# Antibody mutations against a PTS EIIB type-3 domain

The target is a PTS EIIB type-3 domain-containing protein from Lactobacillales.

Target sequence: MKKALIICAGGMSSSVIAKKTTEYLQGKGQEIELDATSASQGATTIAKDEYDLYLVSPQTKMYFANLEKAANKTNKPIVNIPPQAYVPIPMGIEKMGKLVEENI

Starting antibody Fv, numbered sequentially along each chain: VH: EVQLVQSGAEVKKPGASVKVSCKASGYTSEFDADHWVRQAPGQGLEWIGYINPGFGYSTYRRKFQGRVTMTADTSTSTVYMELSSLRSEDTAVYYCARSENDGGYLAYWGQGTLVTVSS VL: DVQVTQSPSSLSASVGDRVTITCRSSQSLKDKYGVNTLSWYLHKPGKAPQLLIYEISNRASGVPDRFSGSGSGTDFTLTISSLQPEDFATYYCQQNYLGYITFGQGTKVEIK

Structure prediction before any mutation:
């Protein structure tokens, strides 16, 4: 089971997106699970090295450089989520799923 | 500092609709979400739903699904909540409230709009 | 639906008293798929609600040190260490669980 982590601002949308994207990917036969955490815990969580991909929400983009430093220490990919993928509707979830598949 | 200013009090008959506006001023983020919360006389706070104009979607509490519509005019920094098929139990003070960067807490609140539904 | 229940519904207290209000969620907020959390608000008649505590234990800007929040899982507490005259109000907890907001029924703190 591969794991991806959304790093977010505290997460009205991130919890729903994590769940629905997990369901979308597993419905396609992919063994991938998403989770979410806050930006304040982002670098600490990355340092534990428990994930295969980090995804930075649009509203926490300003933290990307610091989170990237943490991800690079464990040699794990980290990407920004485009706003169109950060919407918990079917089209947004499809875009989020493709982003995960392309980078994990 | 963010300020939220709501439209004035409304008196409506049962079966009508009401549309309340909420205008934001001060610094705002593209990803802030605007929530609507009401308080009926003698009752607690009740969440209605929210709109995130930056992401272009809204979510409503199940009990309001089909009667509430939230819209935004980003050019004027104004969001709207329209509640249709009004009943007497919809009499309440309606608040808009803003979460910063789609956060799960309501940091800024409007002054409230009294909506009275009476025959 | 995840619900949150406050206790007590009301209390009487004097200035200087320590006040504790509890909030219990029907579902653990440590559930997977995200960041679920709980916040506290103060509400006085004729005024808008005011955020006191966000994300369990963080005081909002301008909120005095006498207010503190704690808890995890299903059980959460707001404490006012020394009640002041301006603290007589109704207090609400509010959870966010998987993008759905629920308020507790409120706790009215009255002067004794």

All structures and outcomes here are computed, and none has been confirmed by experiment.

## Heavy F31M/G103S

Heavy Phe31 rests against target Pro58 and Gln59, while heavy Gly103 grazes target Gly10 and Met12. If F31M/G103S is the only difference from the start, does predicted binding stay the same?

No, it increases, and this variant becomes the running best. Met31 keeps target Pro58 and trades Gln59 for Tyr86, while Ser103 makes only faint contact. Flexible methionine may reach the tyrosine more easily, but neither mutation can be credited alone.

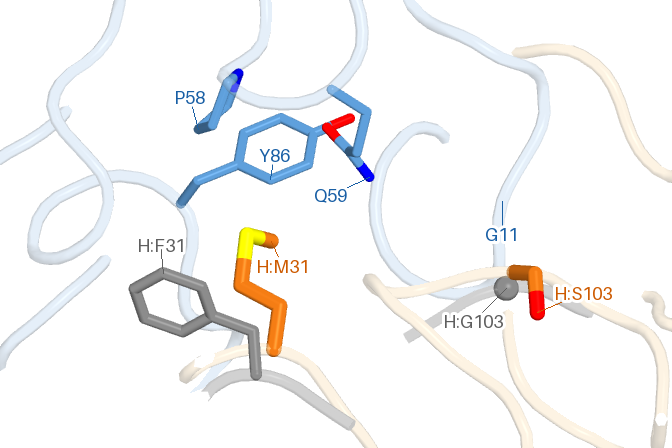
Heavy F31M/G103S near target Gly11, Pro58, Gln59 and Tyr86, with the old binder overlaid on the new pose, old side chains gray, new ones orange and target residues blue. Each close-up shows one of several predicted models, with close polar atoms joined by dashes; some don't hold up in repeat predictions, and the text doesn't count them.

## Heavy M31W

Heavy Met31 now lies against target Pro58 and Tyr86. Will M31W let the antibody engage the target more strongly?

Yes, the prediction is stronger, and the mutation is carried forward. Trp31 keeps those contacts, adds target Pro83 and hydrogen-bonds to the Tyr86 backbone. The indole probably suits this patch because it offers both a broad face for the prolines and an NH donor.

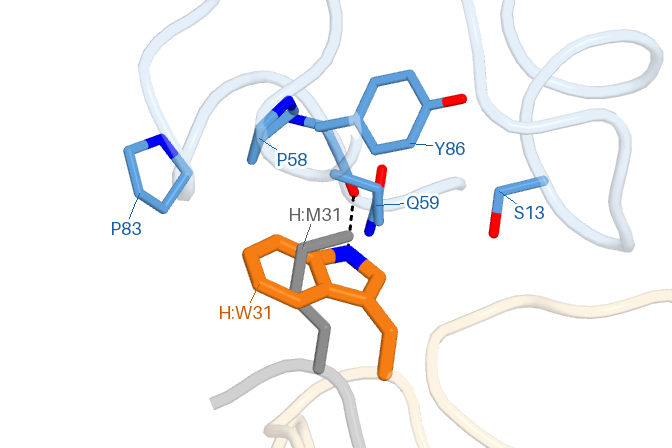
Heavy M31W beside target Pro58, Pro83 and Tyr86.

## Heavy G104A

Heavy Gly104, in CDR-H3, only brushes the target loop of Gly10, Gly11 and Met12. Where does G104A belong: stronger binder, weaker binder or no change?

It is a stronger predicted binder and becomes the running best. Ala104 settles against target Gly11 and Met12, and light Asn96 also gains contact with that methionine. The methyl group may fill a small gap and steady CDR-H3.

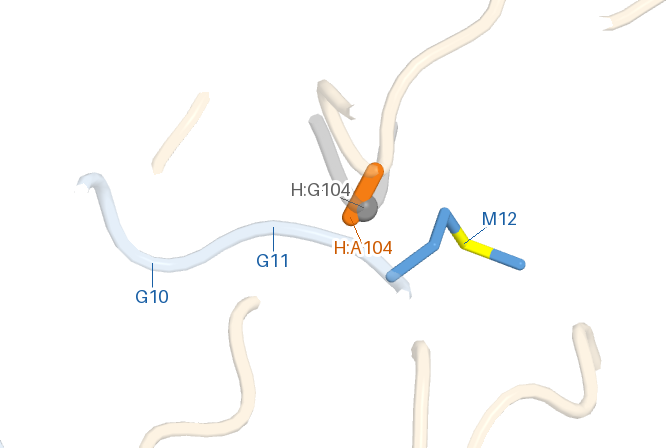
Heavy G104A beside target Gly10, Gly11 and Met12.

## Heavy D102L/light N96S

Heavy Asp102 shares a backbone hydrogen bond with target Met12, hydrogen-bonds to the side chain and backbone of Ser13, and touches Gln59. Light Asn96 contacts target Met12. What happens to binding with D102L/N96S?

Predicted binding falls sharply, and the pair is dropped. Leu102 keeps only the backbone bond, and Ser96 scarcely reaches target Met12. Leucine's inability to bond with target Ser13 is a plausible cause, though the light mutation may contribute.

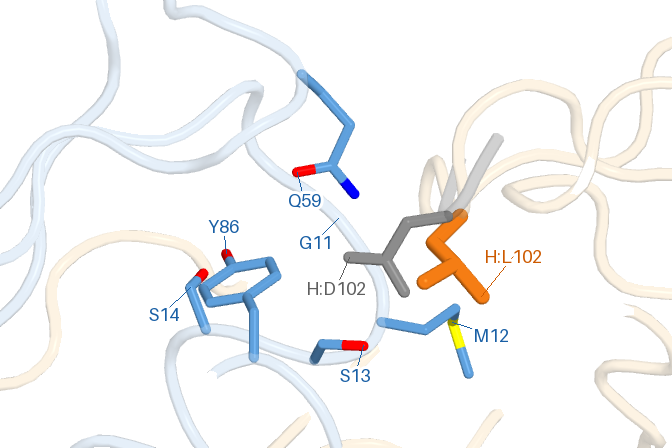
Heavy D102L near target Met12, Ser13 and Gln59.

## Heavy D102T

The running best still has heavy Asp102 bonded to target Met12 and Ser13. Does D102T alone make the association less stable?

Yes, the modelled association is far less stable, so aspartate stays. Thr102 retains the backbone bond and touches target Ser13, but no longer hydrogen-bonds to it. Polarity alone seems insufficient, and the site probably needs the carboxylate's reach and geometry.

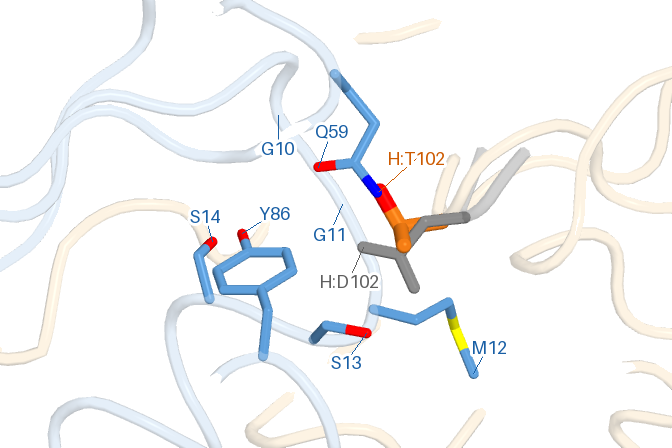
Heavy D102T near target Met12, Ser13 and Gln59.

## Heavy Y57I/light G34T

Heavy Tyr57 covers target Val87, Pro88 and Ile89, while light Gly34 skims target Ser15, Asp35 and Ala36. With Y57I/G34T as the only difference, would binding hold steady?

No, it is predicted to drop steeply, and neither mutation is kept. Ile57 loses target Val87, Thr34 makes little contact, and neighbouring light Tyr33 leaves target Ser15. The cost could come from losing the aromatic surface, glycine's backbone freedom, or both.

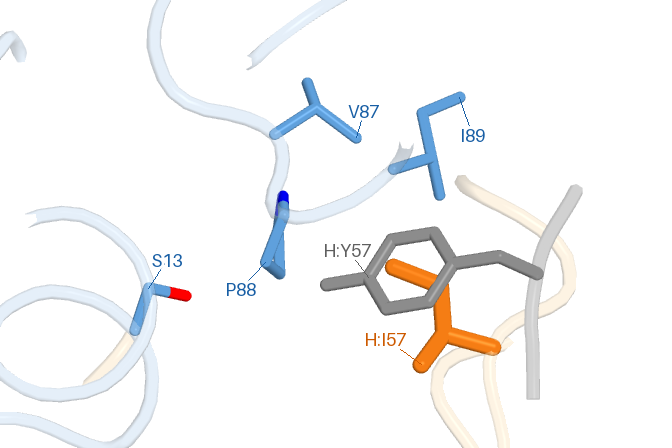
Heavy Y57I beside target Val87, Pro88 and Ile89.

## Light Y33W

Light Tyr33, in CDR-L1, leans on a target helix at Ser15, Ala18 and Lys19. Will Y33W give a firmer hold?

No, the predicted hold is about as strong, and tyrosine stays. Trp33 keeps these contacts and adds target Thr22, so covering more of this helix appears to bring little.

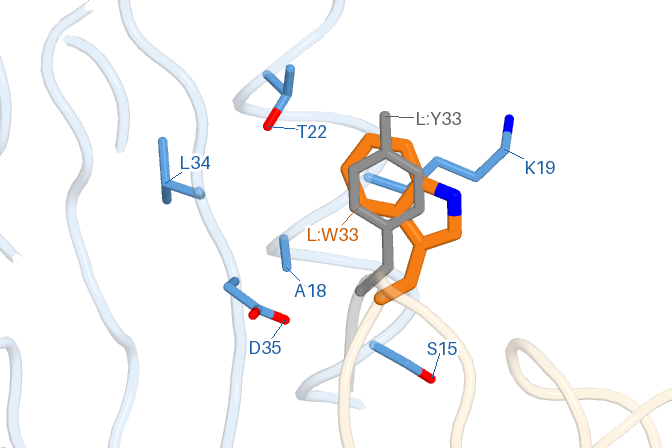
Light Y33W along target Ser15, Ala18, Lys19 and Thr22.

## Light Y33N

Y33N replaces the same light-chain ring, lying on target Ser15, Ala18 and Lys19, with a small amide. Is the binder stronger, weaker or unchanged?

Computed binding is essentially unchanged, and the running best stands. Asn33 gives up the helix contacts and merely grazes target Asp35 and Ala36, suggesting that the ring contributes little.

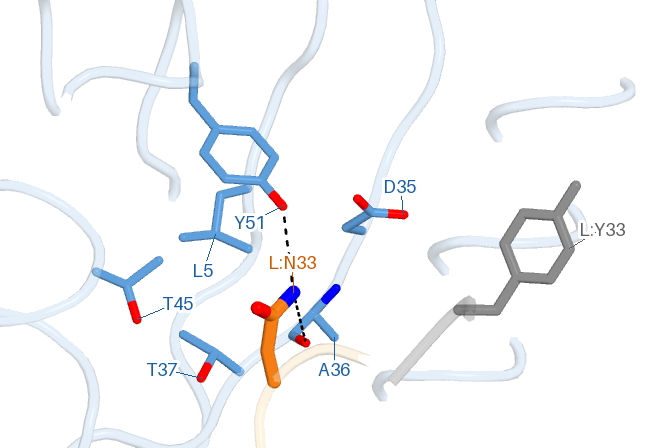
Light Y33N near target Asp35, Ala36 and Thr37, with the old binder overlaid on the new pose.

## Light Y33G

Suppose Y33G removes the side chain of light Tyr33 from the target helix altogether. What happens to binding?

Predicted binding stays about level, and the variant is not adopted. Gly33 has just a trace of contact with target Ser15. A residue can apparently sit in an interface without doing much to hold it together.

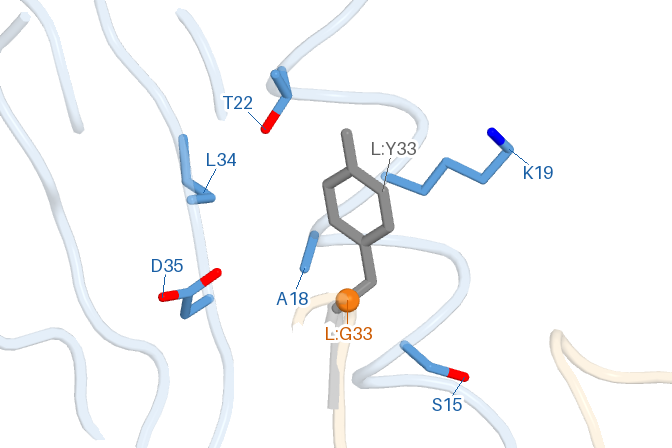
Light Y33G near target Ser15, Ala18 and Lys19.

## Light V35Y

Light Val35 sits against target Gly10, Thr37 and Ser38. Does V35Y destabilize the complex?

No, predicted stability is about the same, and valine remains. Tyr35 meets the same residues, while the salt bridge from light Lys32 to target Glu33 disappears. There seems to be room for a ring, and the bridge is either minor or compensated for.

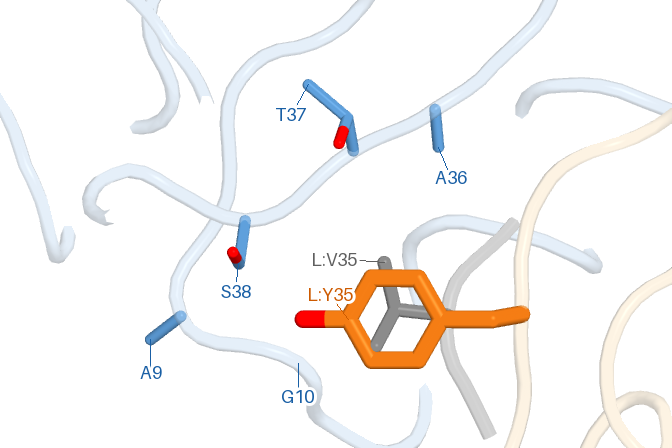
Light V35Y beside target Gly10, Thr37 and Ser38.

## Heavy F55L

Heavy Phe55, in CDR-H2, contacts target Val87. If F55L were the only change, would binding remain the same?

No, it would be expected to decrease, so phenylalanine is retained. Leu55 still touches target Val87, and the contacts do not explain the loss. A flat ring may simply fit better than a branched chain.

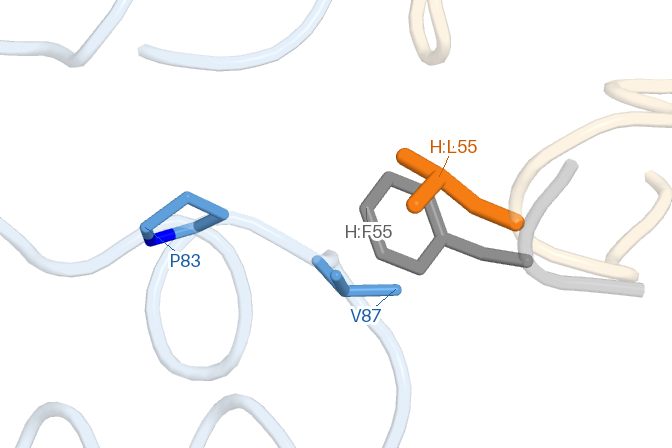
Heavy F55L near target Pro83 and Val87.

## Heavy A104H/light G99W

Heavy Ala104 nestles against target Gly11 and Met12, and light Gly99 hardly reaches target Met12 and Val16. Will A104H/G99W strengthen the engagement?

No, predicted engagement is far weaker, and both mutations are discarded. Yet His104 hydrogen-bonds to the target backbone at Gly10 and Gly11, and Trp99 bonds to the backbone of target Met12 while touching Ser13, Val16 and Pro88. These added contacts do not account for the result. Crowding around target Met12 by either large residue is one possibility.

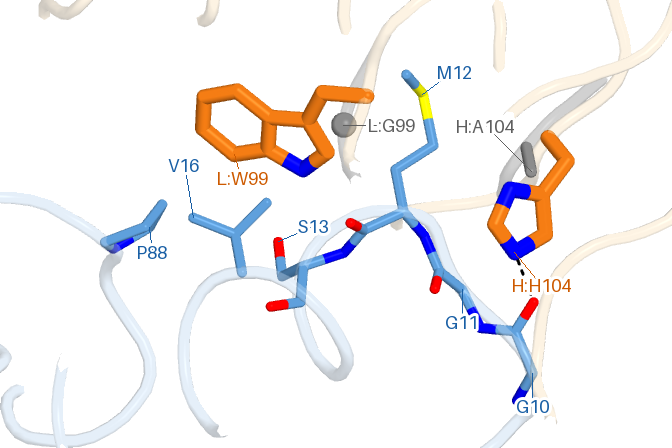
Heavy A104H/light G99W around target Gly10, Gly11, Met12, Ser13, Val16 and Pro88.

## Light V35I

V35I adds one carbon to light Val35, which faces target Gly10, Thr37 and Ser38. Does that count as stronger, weaker or no change?

The prediction shows no real change, and the running best is kept. Ile35 has the same partners, as tyrosine does, so extra bulk here seems tolerated but unrewarded.

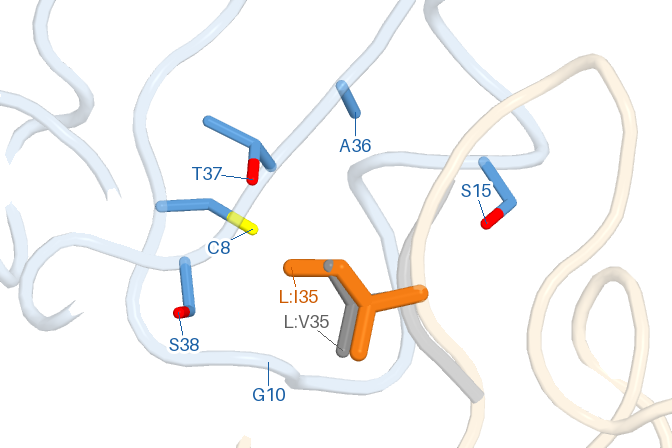
Light V35I beside target Gly10, Thr37 and Ser38.

## Light Y33H

Light Tyr33 still rests on target Ser15, Ala18 and Lys19. What does introducing Y33H do to binding?

Modelled binding stays roughly where it is, and tyrosine remains. His33 instead hydrogen-bonds to target Glu33, Asp35 and the Leu34 backbone. These bonds may only repay the cost of displacing water from the polar groups.

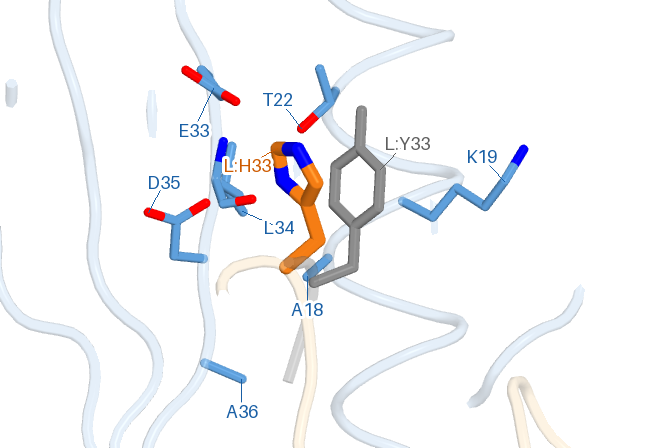
Light Y33H near target Lys19, Glu33, Leu34 and Asp35.

## Heavy N101F

Heavy Asn101 makes only glancing contact with target Gln59. Does N101F make the association less stable?

Yes, much less stable in the prediction, and it is rejected. Phe101 just brushes target Ala9 and Gln59, while heavy Ala104 loses target Gly11 and light Leu98 loses target Lys19. The ring may disturb the shape of CDR-H3 without finding a useful surface of its own.

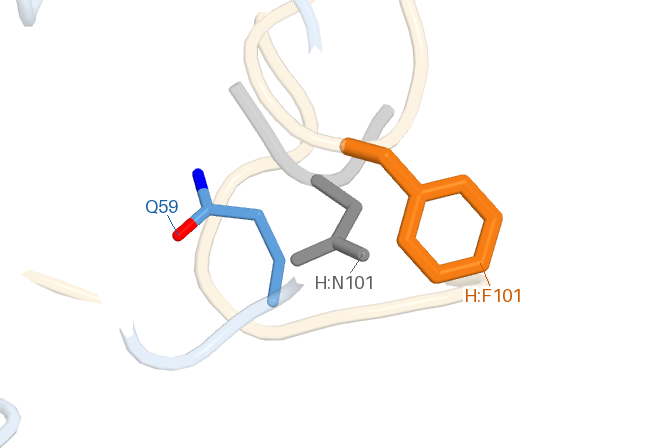
Heavy N101F beside target Gln59.

## Heavy Y50L

Heavy Tyr50 presses against target Met12. Would binding stay the same with Y50L alone?

Yes, predicted binding is about the same, and the running best is unchanged. Leu50 nearly loses touch with target Met12, but the other residues surrounding that methionine may suffice.

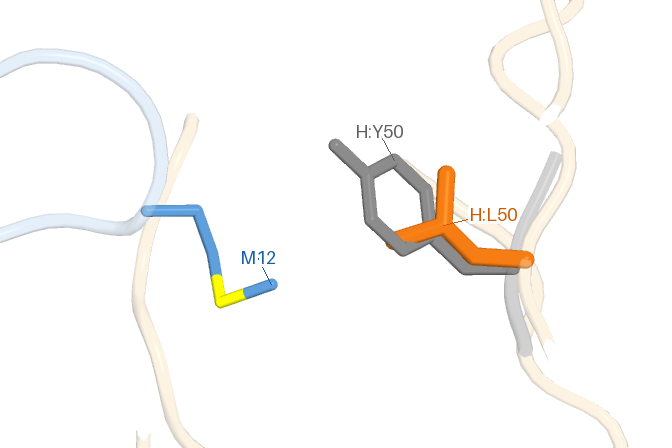
Heavy Y50L beside target Met12.

## Light G99F

Light Gly99, in CDR-L3, lies just within reach of target Met12 and Val16. Will G99F let the antibody bind more strongly?

No, it is predicted to bind far less strongly, so glycine stays. Phe99 meets target Met12, Ser13, Val16 and Pro88, but heavy Tyr50 and light Ile101 lose target Met12, and heavy Ala104 loses target Gly11. A large ring here probably upsets the seating of the target loop, which would also fit the variant containing G99W.

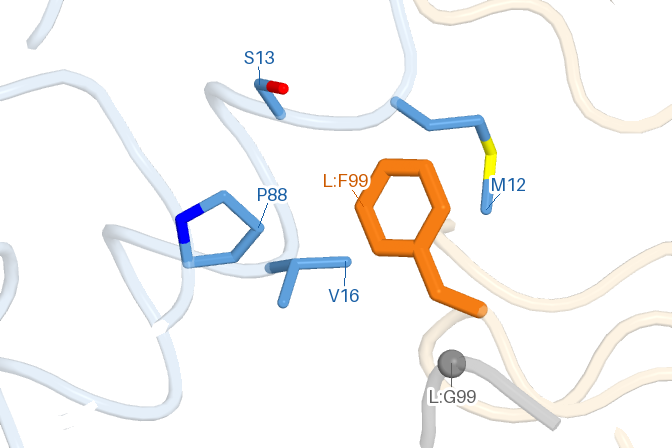
Light G99F near target Met12, Ser13, Val16 and Pro88, with the old binder overlaid on the new pose.

## Heavy F55Y/D102Y

Heavy Phe55 touches target Val87, and heavy Asp102 hydrogen-bonds to target Met12 and Ser13. Is F55Y/D102Y a stronger binder, a weaker one or neither?

It is a far weaker predicted binder and is set aside. Its modelled placement is too uncertain for contacts to be read. Losing aspartate is a likely cause, given D102T, but the effect of F55Y cannot be separated.

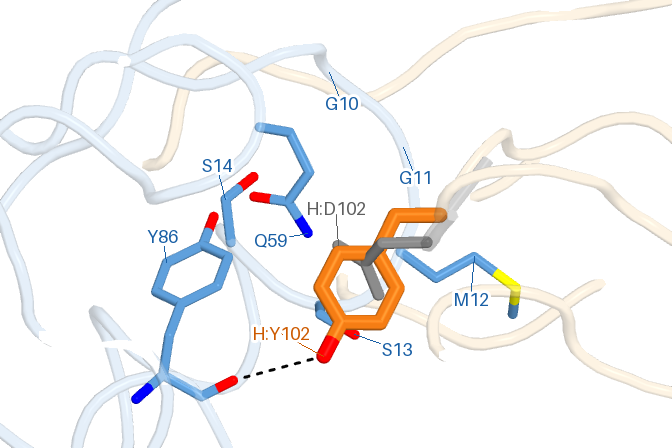
Heavy D102Y with target Met12, Ser13 and Gln59.

## The design with heavy F31W/G103S/G104A

The overall best carries heavy F31W/G103S/G104A and the original light chain. It is predicted to bind far better than the start, with a confidently modelled interface.

Final sequence: VH: EVQLVQSGAEVKKPGASVKVSCKASGYTSEWDADHWVRQAPGQGLEWIGYINPGFGYSTYRRKFQGRVTMTADTSTSTVYMELSSLRSEDTAVYYCARSENDSAYLAYWGQGTLVTVSS VL: DVQVTQSPSSLSASVGDRVTITCRSSQSLKDKYGVNTLSWYLHKPGKAPQLLIYEISNRASGVPDRFSGSGSGTDFTLTISSLQPEDFATYYCQQNYLGYITFGQGTKVEIK

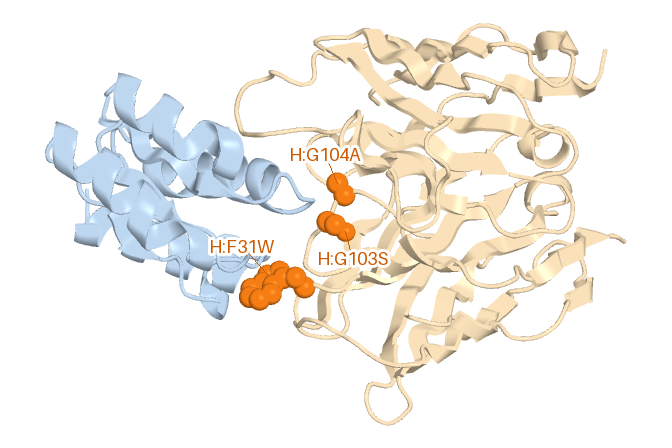
The whole final complex, with the target pale blue, the antibody pale orange and the side chains of heavy F31W/G103S/G104A as orange spheres.

What, then, does this target want from a binder? The predictions favor a close fit around target Gly11, Met12 and Ser13, with aspartate at heavy 102 to supply hydrogen bonds and a small alanine at heavy 104. They also favor aromatic cover nearby: tryptophan at heavy 31 for target Pro58, Pro83 and Tyr86, and phenylalanine at heavy 55 for target Val87. Heavy Tyr57, heavy Ser103, light Gly34 and light Asn96 are reasonable to keep, though each is tested only in a pair.

Light 33, light 35 and heavy 50 accept the substitutions tried with little predicted effect. The predictions argue against replacing heavy Asp102 or putting large rings at light 99 or heavy 101, even where a ring adds contacts.